# Side-chain swaps in a minibinder against a Mur ligase C-terminal domain protein

The target is a Mur ligase C-terminal domain-containing protein from a freshwater metagenome: MTLTAAKRYAGDGRVLVIFQPHRYSRTKAFMSEFAKSLGVADEVVLLEIYAASETPIPGITSESIVEEMTNGHFIPNFLEASEWIIAQAKPGDVILTLGAGDVNSLAPIISDGLARRFS

The starting minibinder, which is the first running best: QFIPKTPEEQFEFYKRSMRLRPNQRLEPVYDEDGNIYGVLLISDERDERGRPRERVLPLLLLNEGFINIILQRIPSVEEAREELRRMREDFQ

At the outset, the binder's second helix rests on the target's N-terminal helix, around Tyr9. Its first helix and nearby side chains meet the target stretch from Ala100 to Ala115. Every structure and binding effect described here is computed, not measured.

1. Problem: How does predicted affinity change with Ile3 to Ala plus Phe91 to Lys? Solution: It falls. Loop residue Ile3 had touched target His22 and Ala100, while Phe91, in the second helix, lay against target Thr2, Ala5, Ala6 and Tyr9. Neither replacement keeps a stable contact, and the binder shifts. Lost nonpolar packing is a likely cause, though neither swap can be singled out.

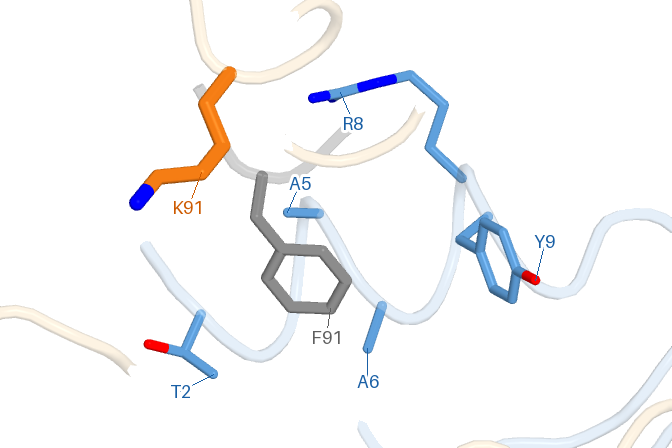
Phe91 to Lys near target Thr2, Ala5, Ala6 and Tyr9, with the old side chain gray, the new one orange and the target's residues blue. These views use one predicted model apiece and draw its polar contacts as dashes; the text follows the consensus of the predictions, so the two can differ.

2. Problem: If you try Asn68 to Val, what would you anticipate? Solution: A large predicted improvement, making this the running best. This fourth-strand position only grazes the target strand around Ile95, before and after. The binder shifts, however, bringing its Phe13 onto target Ser105 and its Tyr14 onto target Ala107 and Pro108. Valine favors strands, so it may help by steadying the backbone.

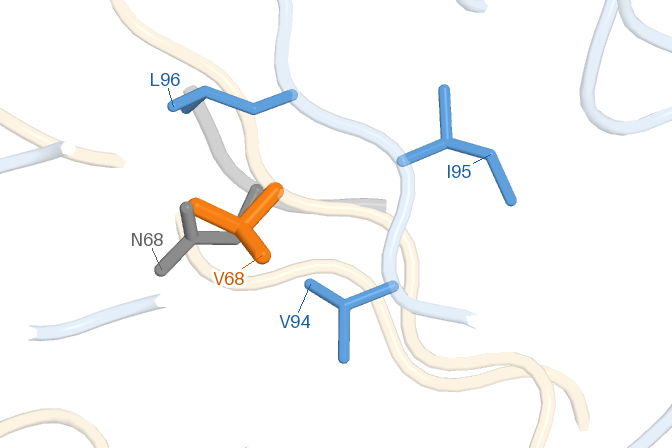
Asn68 to Val beside target Val94, Ile95 and Leu96.

3. Problem: Would Gly65 to Lys plus Ile67 to Val be preferred over the running best? Solution: Yes, it is predicted to bind better, and both swaps are kept. Loop position 65 still only brushes the target. In the fourth strand, where Ile67 made little contact, Val67 forms backbone hydrogen bonds with target Thr97 and nestles against target Asn104 and Ala107. Closer strand pairing may explain the gain, but neither swap is tested alone.

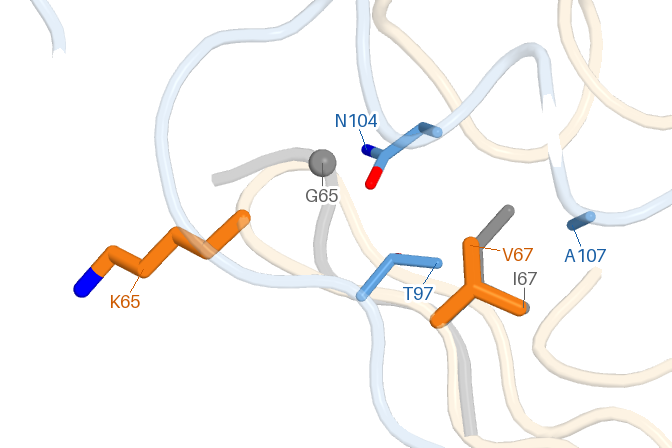
Ile67 to Val and Gly65 to Lys near target Thr97, Asn104 and Ala107.

4. Problem: Is Phe66 to Glu plus Glu83 to Phe an improvement or a regression? Solution: Neither; predicted binding is on par, and the running best stands. Loop position 66 trades target Thr2 and Leu96 for Leu98. In the second helix, Phe83 loses glutamate's hydrogen bond to target Tyr9 but still leans on that residue. The swaps could be harmless or could offset each other.

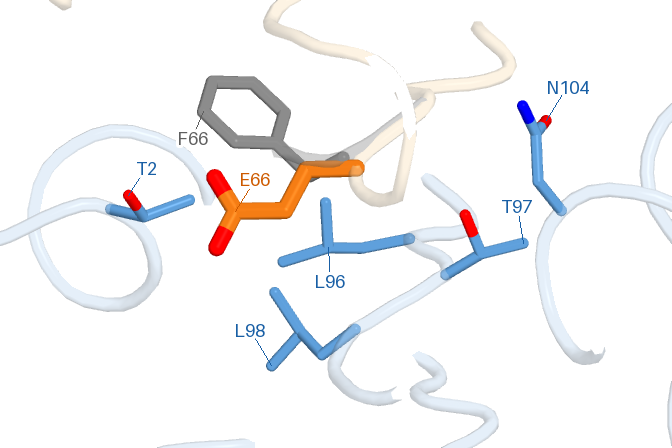
Phe66 to Glu near target Thr2, Leu96 and Leu98.

5. Problem: Does the Met18 to Ala mutant lose affinity? Solution: No, predicted affinity is preserved, though the swap is not kept. The loop methionine covers target Pro108, Ser111 and Asp112, whereas alanine just reaches the last. Binder Tyr14 gains a hydrogen bond to target Ser111, which may compensate.

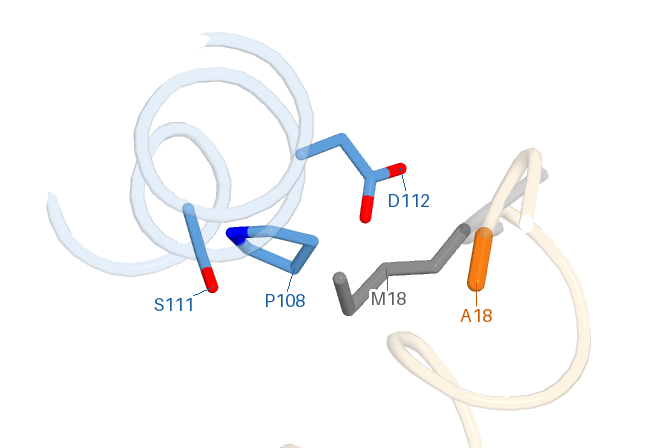
Met18 to Ala beside target Pro108, Ser111 and Asp112.

6. Problem: Where does Phe13 to Leu land relative to the running best? Solution: On par in predicted binding, so Phe13 stays. Both side chains reach from the first helix to target Ser105 and Pro108, suggesting that this patch needs no aromatic ring.

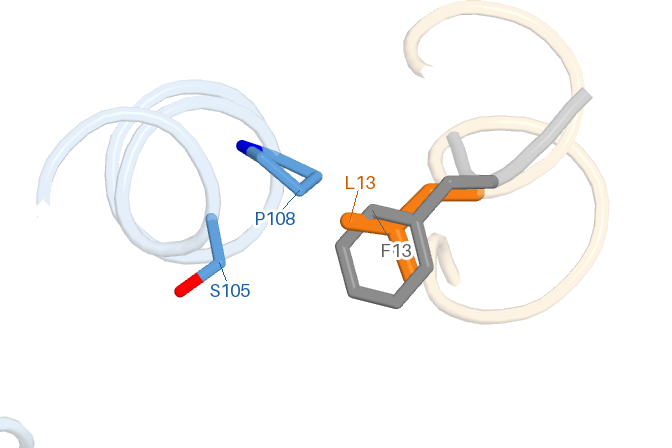
Phe13 to Leu beside target Ser105 and Pro108.

7. Problem: How does predicted affinity respond to Leu71 to Trp? Solution: It falls. Leu71, in the fourth strand, sits among target Ala89, Lys90, Pro91, Leu114 and Phe118, its backbone bonded to target Gly92 and Asp93. Tryptophan keeps all of this, so the contacts offer no explanation; its bulk may fit less comfortably.

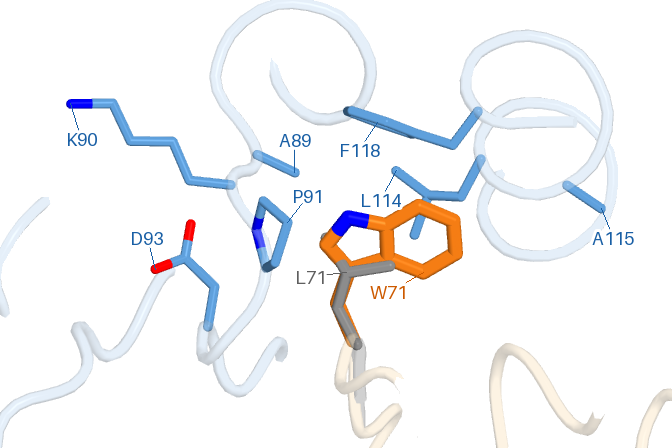
Leu71 to Trp among target Ala89, Pro91, Leu114 and Phe118.

8. Problem: What would you anticipate from Phe91 to Tyr? Solution: A decline in predicted binding. Tyrosine gains a hydrogen bond to the backbone of target Ala6 but leaves target Tyr9, and binder Asp90 loses its bond to target Arg8. The hydroxyl may unseat the ring from this largely nonpolar patch.

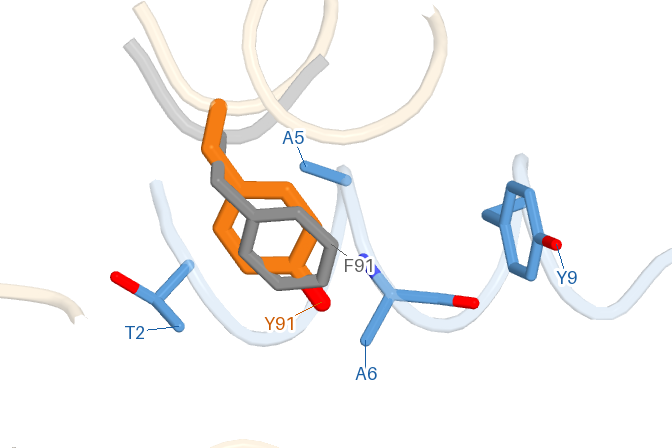
Phe91 to Tyr near target Thr2, Ala5, Ala6 and Tyr9.

9. Problem: Would the Leu57 to Lys mutant be preferred? Solution: No, the running best is predicted to bind better. Either residue reaches from the third strand to target Phe118. With the contact unchanged, one possible cost is placing a charge against a hydrophobic surface.

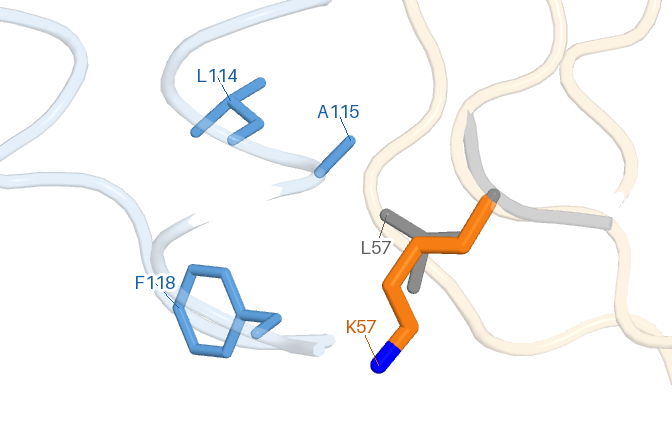
Leu57 to Lys near target Leu114, Ala115 and Phe118.

10. Problem: Is Phe13 to Leu plus Leu60 to Trp an improvement or a regression? Solution: A predicted regression. In the third strand, Trp60 presses on target Ser111, which leucine only skimmed, while binder position 13 loses target Ser105 and Pro108. Since Leu13 alone is tolerated, the bulky tryptophan, by itself or in combination, is the likely cause.

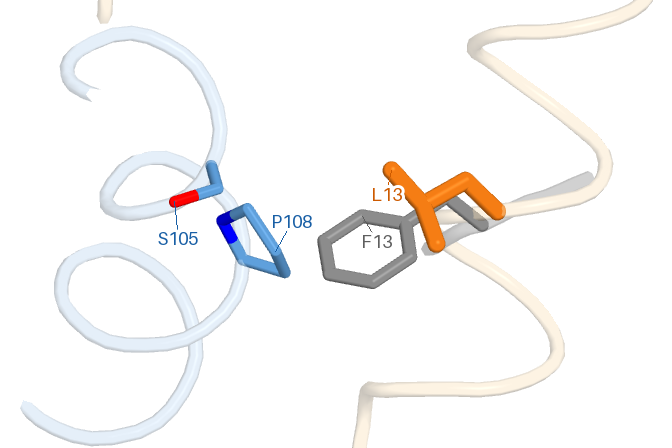
Phe13 to Leu near target Ser105 and Pro108.

11. Problem: Does the mutant with Ile69 to Leu and Leu71 to Phe lose affinity? Solution: Yes, predicted affinity drops. Both fourth-strand positions keep their backbone pairing. Position 69 exchanges target Ala107 for Ser111, Phe71 adds target Arg117, and binder Met18 loses target Ser111. Either the loss of isoleucine's strand-favoring branch or the added ring could be responsible.

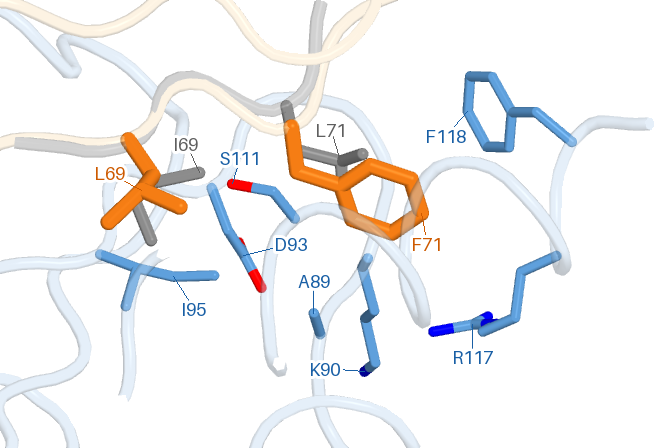
Leu71 to Phe and Ile69 to Leu near target Ile95, Ser111, Arg117 and Phe118.

12. Problem: Where does Leu71 to Tyr land relative to the running best? Solution: Below it in predicted binding. Tyrosine keeps leucine's neighbors and backbone bonds, so the contacts again give no reason. Aromatic rings seem poorly suited to this niche between a target loop and helix.

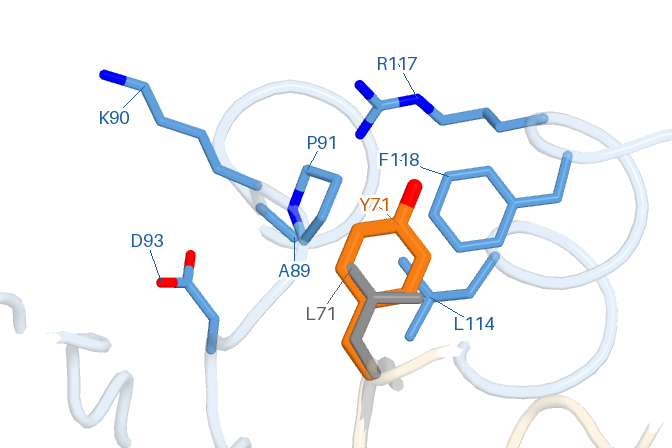
Leu71 to Tyr among target Ala89, Pro91, Leu114 and Phe118.

13. Problem: What does Lys65 to Tyr do to predicted affinity? Solution: It lowers it. Where lysine hardly engaged, tyrosine bonds backbone to backbone with target Gly99 and touches target Ala100. However, binder Val67 loses a hydrogen bond to target Thr97, and the third strand's contacts rearrange. Those disturbances may outweigh the local gain.

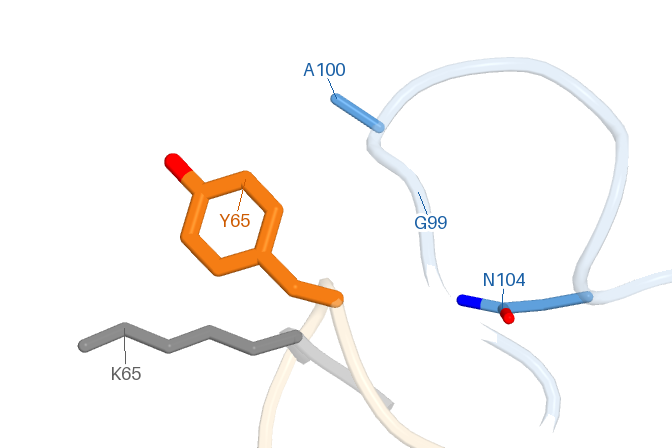
Lys65 to Tyr near target Gly99, Ala100 and Asn104.

14. Problem: If you try Leu71 to Met, what would you expect? Solution: A predicted decline. Methionine retains the backbone pairing and target Leu114 and Phe118, but trades target Ala89, Lys90 and Pro91 for Asp93. Its longer, more flexible chain may be harder to accommodate.

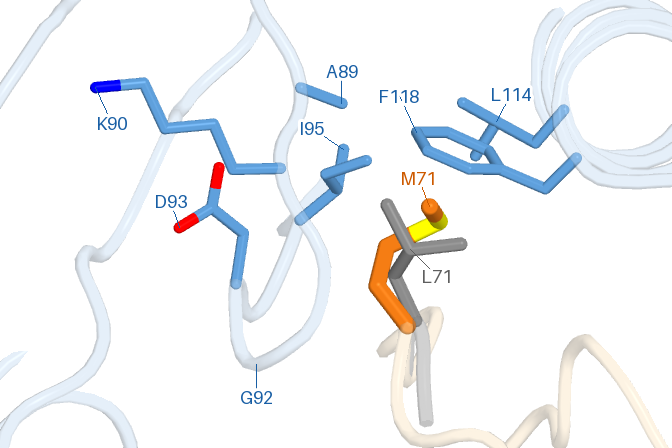
Leu71 to Met near target Ala89, Asp93, Leu114 and Phe118.

15. Problem: Would the Tyr14 to Val mutant be preferred? Solution: No, modelled binding favors the running best. This first-helix tyrosine spans target Ala107 and Pro108, while valine reaches only the proline. Shorter reach and valine's weaker preference for helices may both contribute.

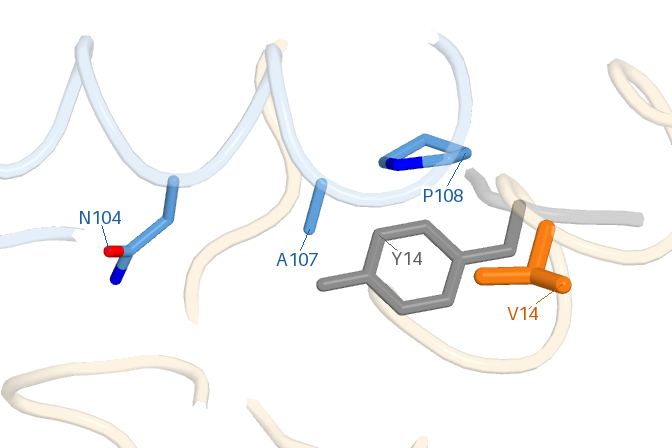
Tyr14 to Val near target Asn104, Ala107 and Pro108.

16. Problem: Is Met87 to Ala an improvement or a regression? Solution: A predicted improvement, and this mutant becomes the running best. Both residues touch target Tyr9 from the second helix, and no new contact accounts for the gain. Small, helix-favoring alanine may let that helix settle more easily against the tyrosine.

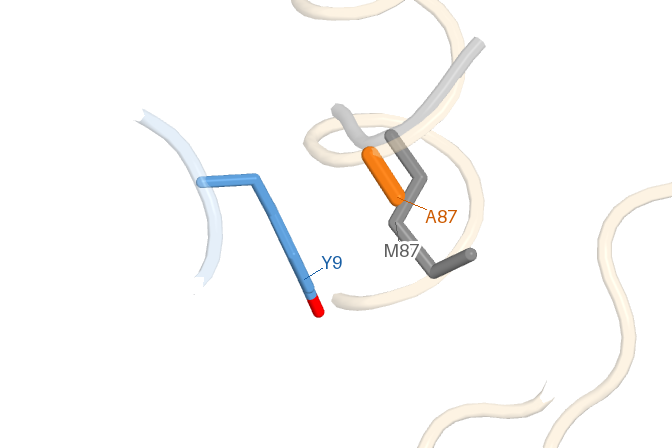
Met87 to Ala beside target Tyr9.

17. Problem: Does the Leu71 to Ala mutant lose affinity? Solution: No, predicted affinity holds about steady, and Leu71 stays. Alanine gives up leucine's packing and rests only on target Asp93, yet keeps the backbone bonds to target Gly92 and Asp93. This suggests that filling the niche matters less than keeping the pairing and avoiding oversized side chains.

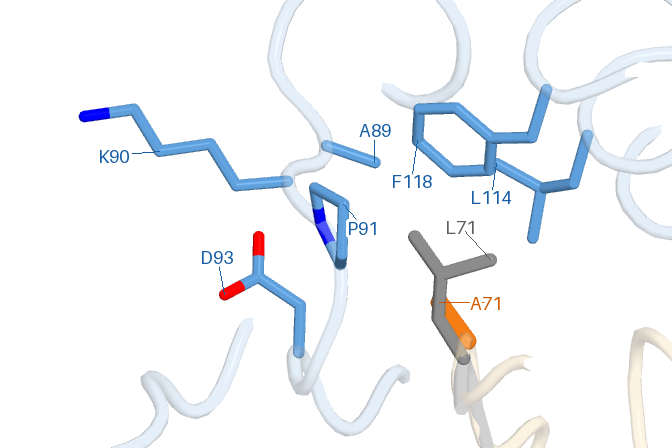
Leu71 to Ala near target Pro91, Asp93, Leu114 and Phe118.

18. Problem: Where does Leu71 to Trp plus Phe91 to Leu land relative to the running best? Solution: Far below it in predicted binding. Trp71 keeps the same neighbors, Leu91 trades target Thr2 for Met1, and binder Glu83 stops packing against target Tyr9. Tryptophan is already unfavorable alone in an earlier design; losing the ring at 91 may add to that, but that swap is not isolated.

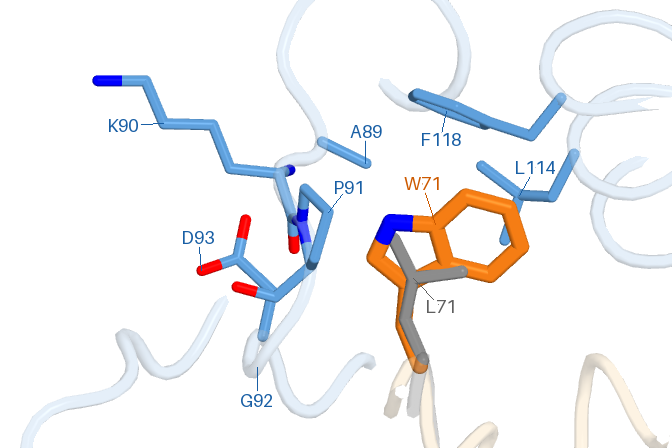
Leu71 to Trp among target Ala89, Pro91, Leu114 and Phe118.

19. Problem: How does predicted affinity change with Glu83 to Asp? Solution: It falls sharply. Glutamate both hydrogen-bonds to target Tyr9 and lies against it, whereas the shorter aspartate has only a backbone hydrogen bond there. Binder contacts with target Ala115 and Phe118 are also lost. Charge is unchanged, so reach may be what counts, consistent with Phe83 retaining the packing in mutant 4.

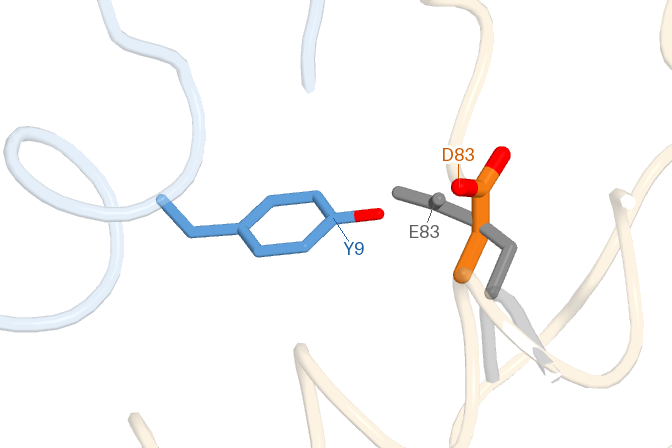
Glu83 to Asp beside target Tyr9.

The overall best is mutant 16, carrying Gly65 to Lys, Ile67 to Val, Asn68 to Val and Met87 to Ala. It is predicted to bind far better than the start, and its interface is modelled with confidence.

Its sequence: QFIPKTPEEQFEFYKRSMRLRPNQRLEPVYDEDGNIYGVLLISDERDERGRPRERVLPLLLLNEKFVVIILQRIPSVEEAREELRRAREDFQ

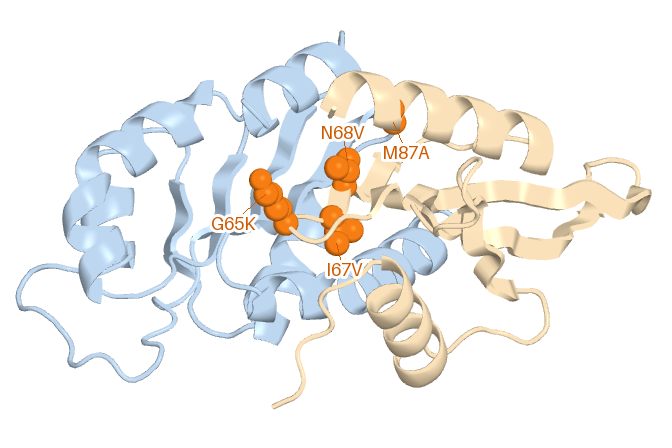
The final complex, with the target pale blue, the binder pale orange and side chains that differ from the start as orange spheres.

The predictions favor a binder whose fourth strand pairs with target Gly92 to Thr97 through the backbones of binder positions 67, 69 and 71. Beta-branched residues suit that strand, as in Val67, Val68 and Ile69. Position 71 accepts leucine or alanine, while aromatics and methionine fare worse.

Around target Tyr9, they favor a side chain long enough to pack from binder position 83, such as glutamate, with alanine at 87 and phenylalanine at 91. Along the target helix from Ala107 to Phe118, they favor binder Tyr14 and nonpolar Leu57, while positions 13 and 18 tolerate smaller residues. They argue against Asp83, Tyr91, Lys57, Val14, Tyr65 and probably Trp60 in the binder, even where these add a contact.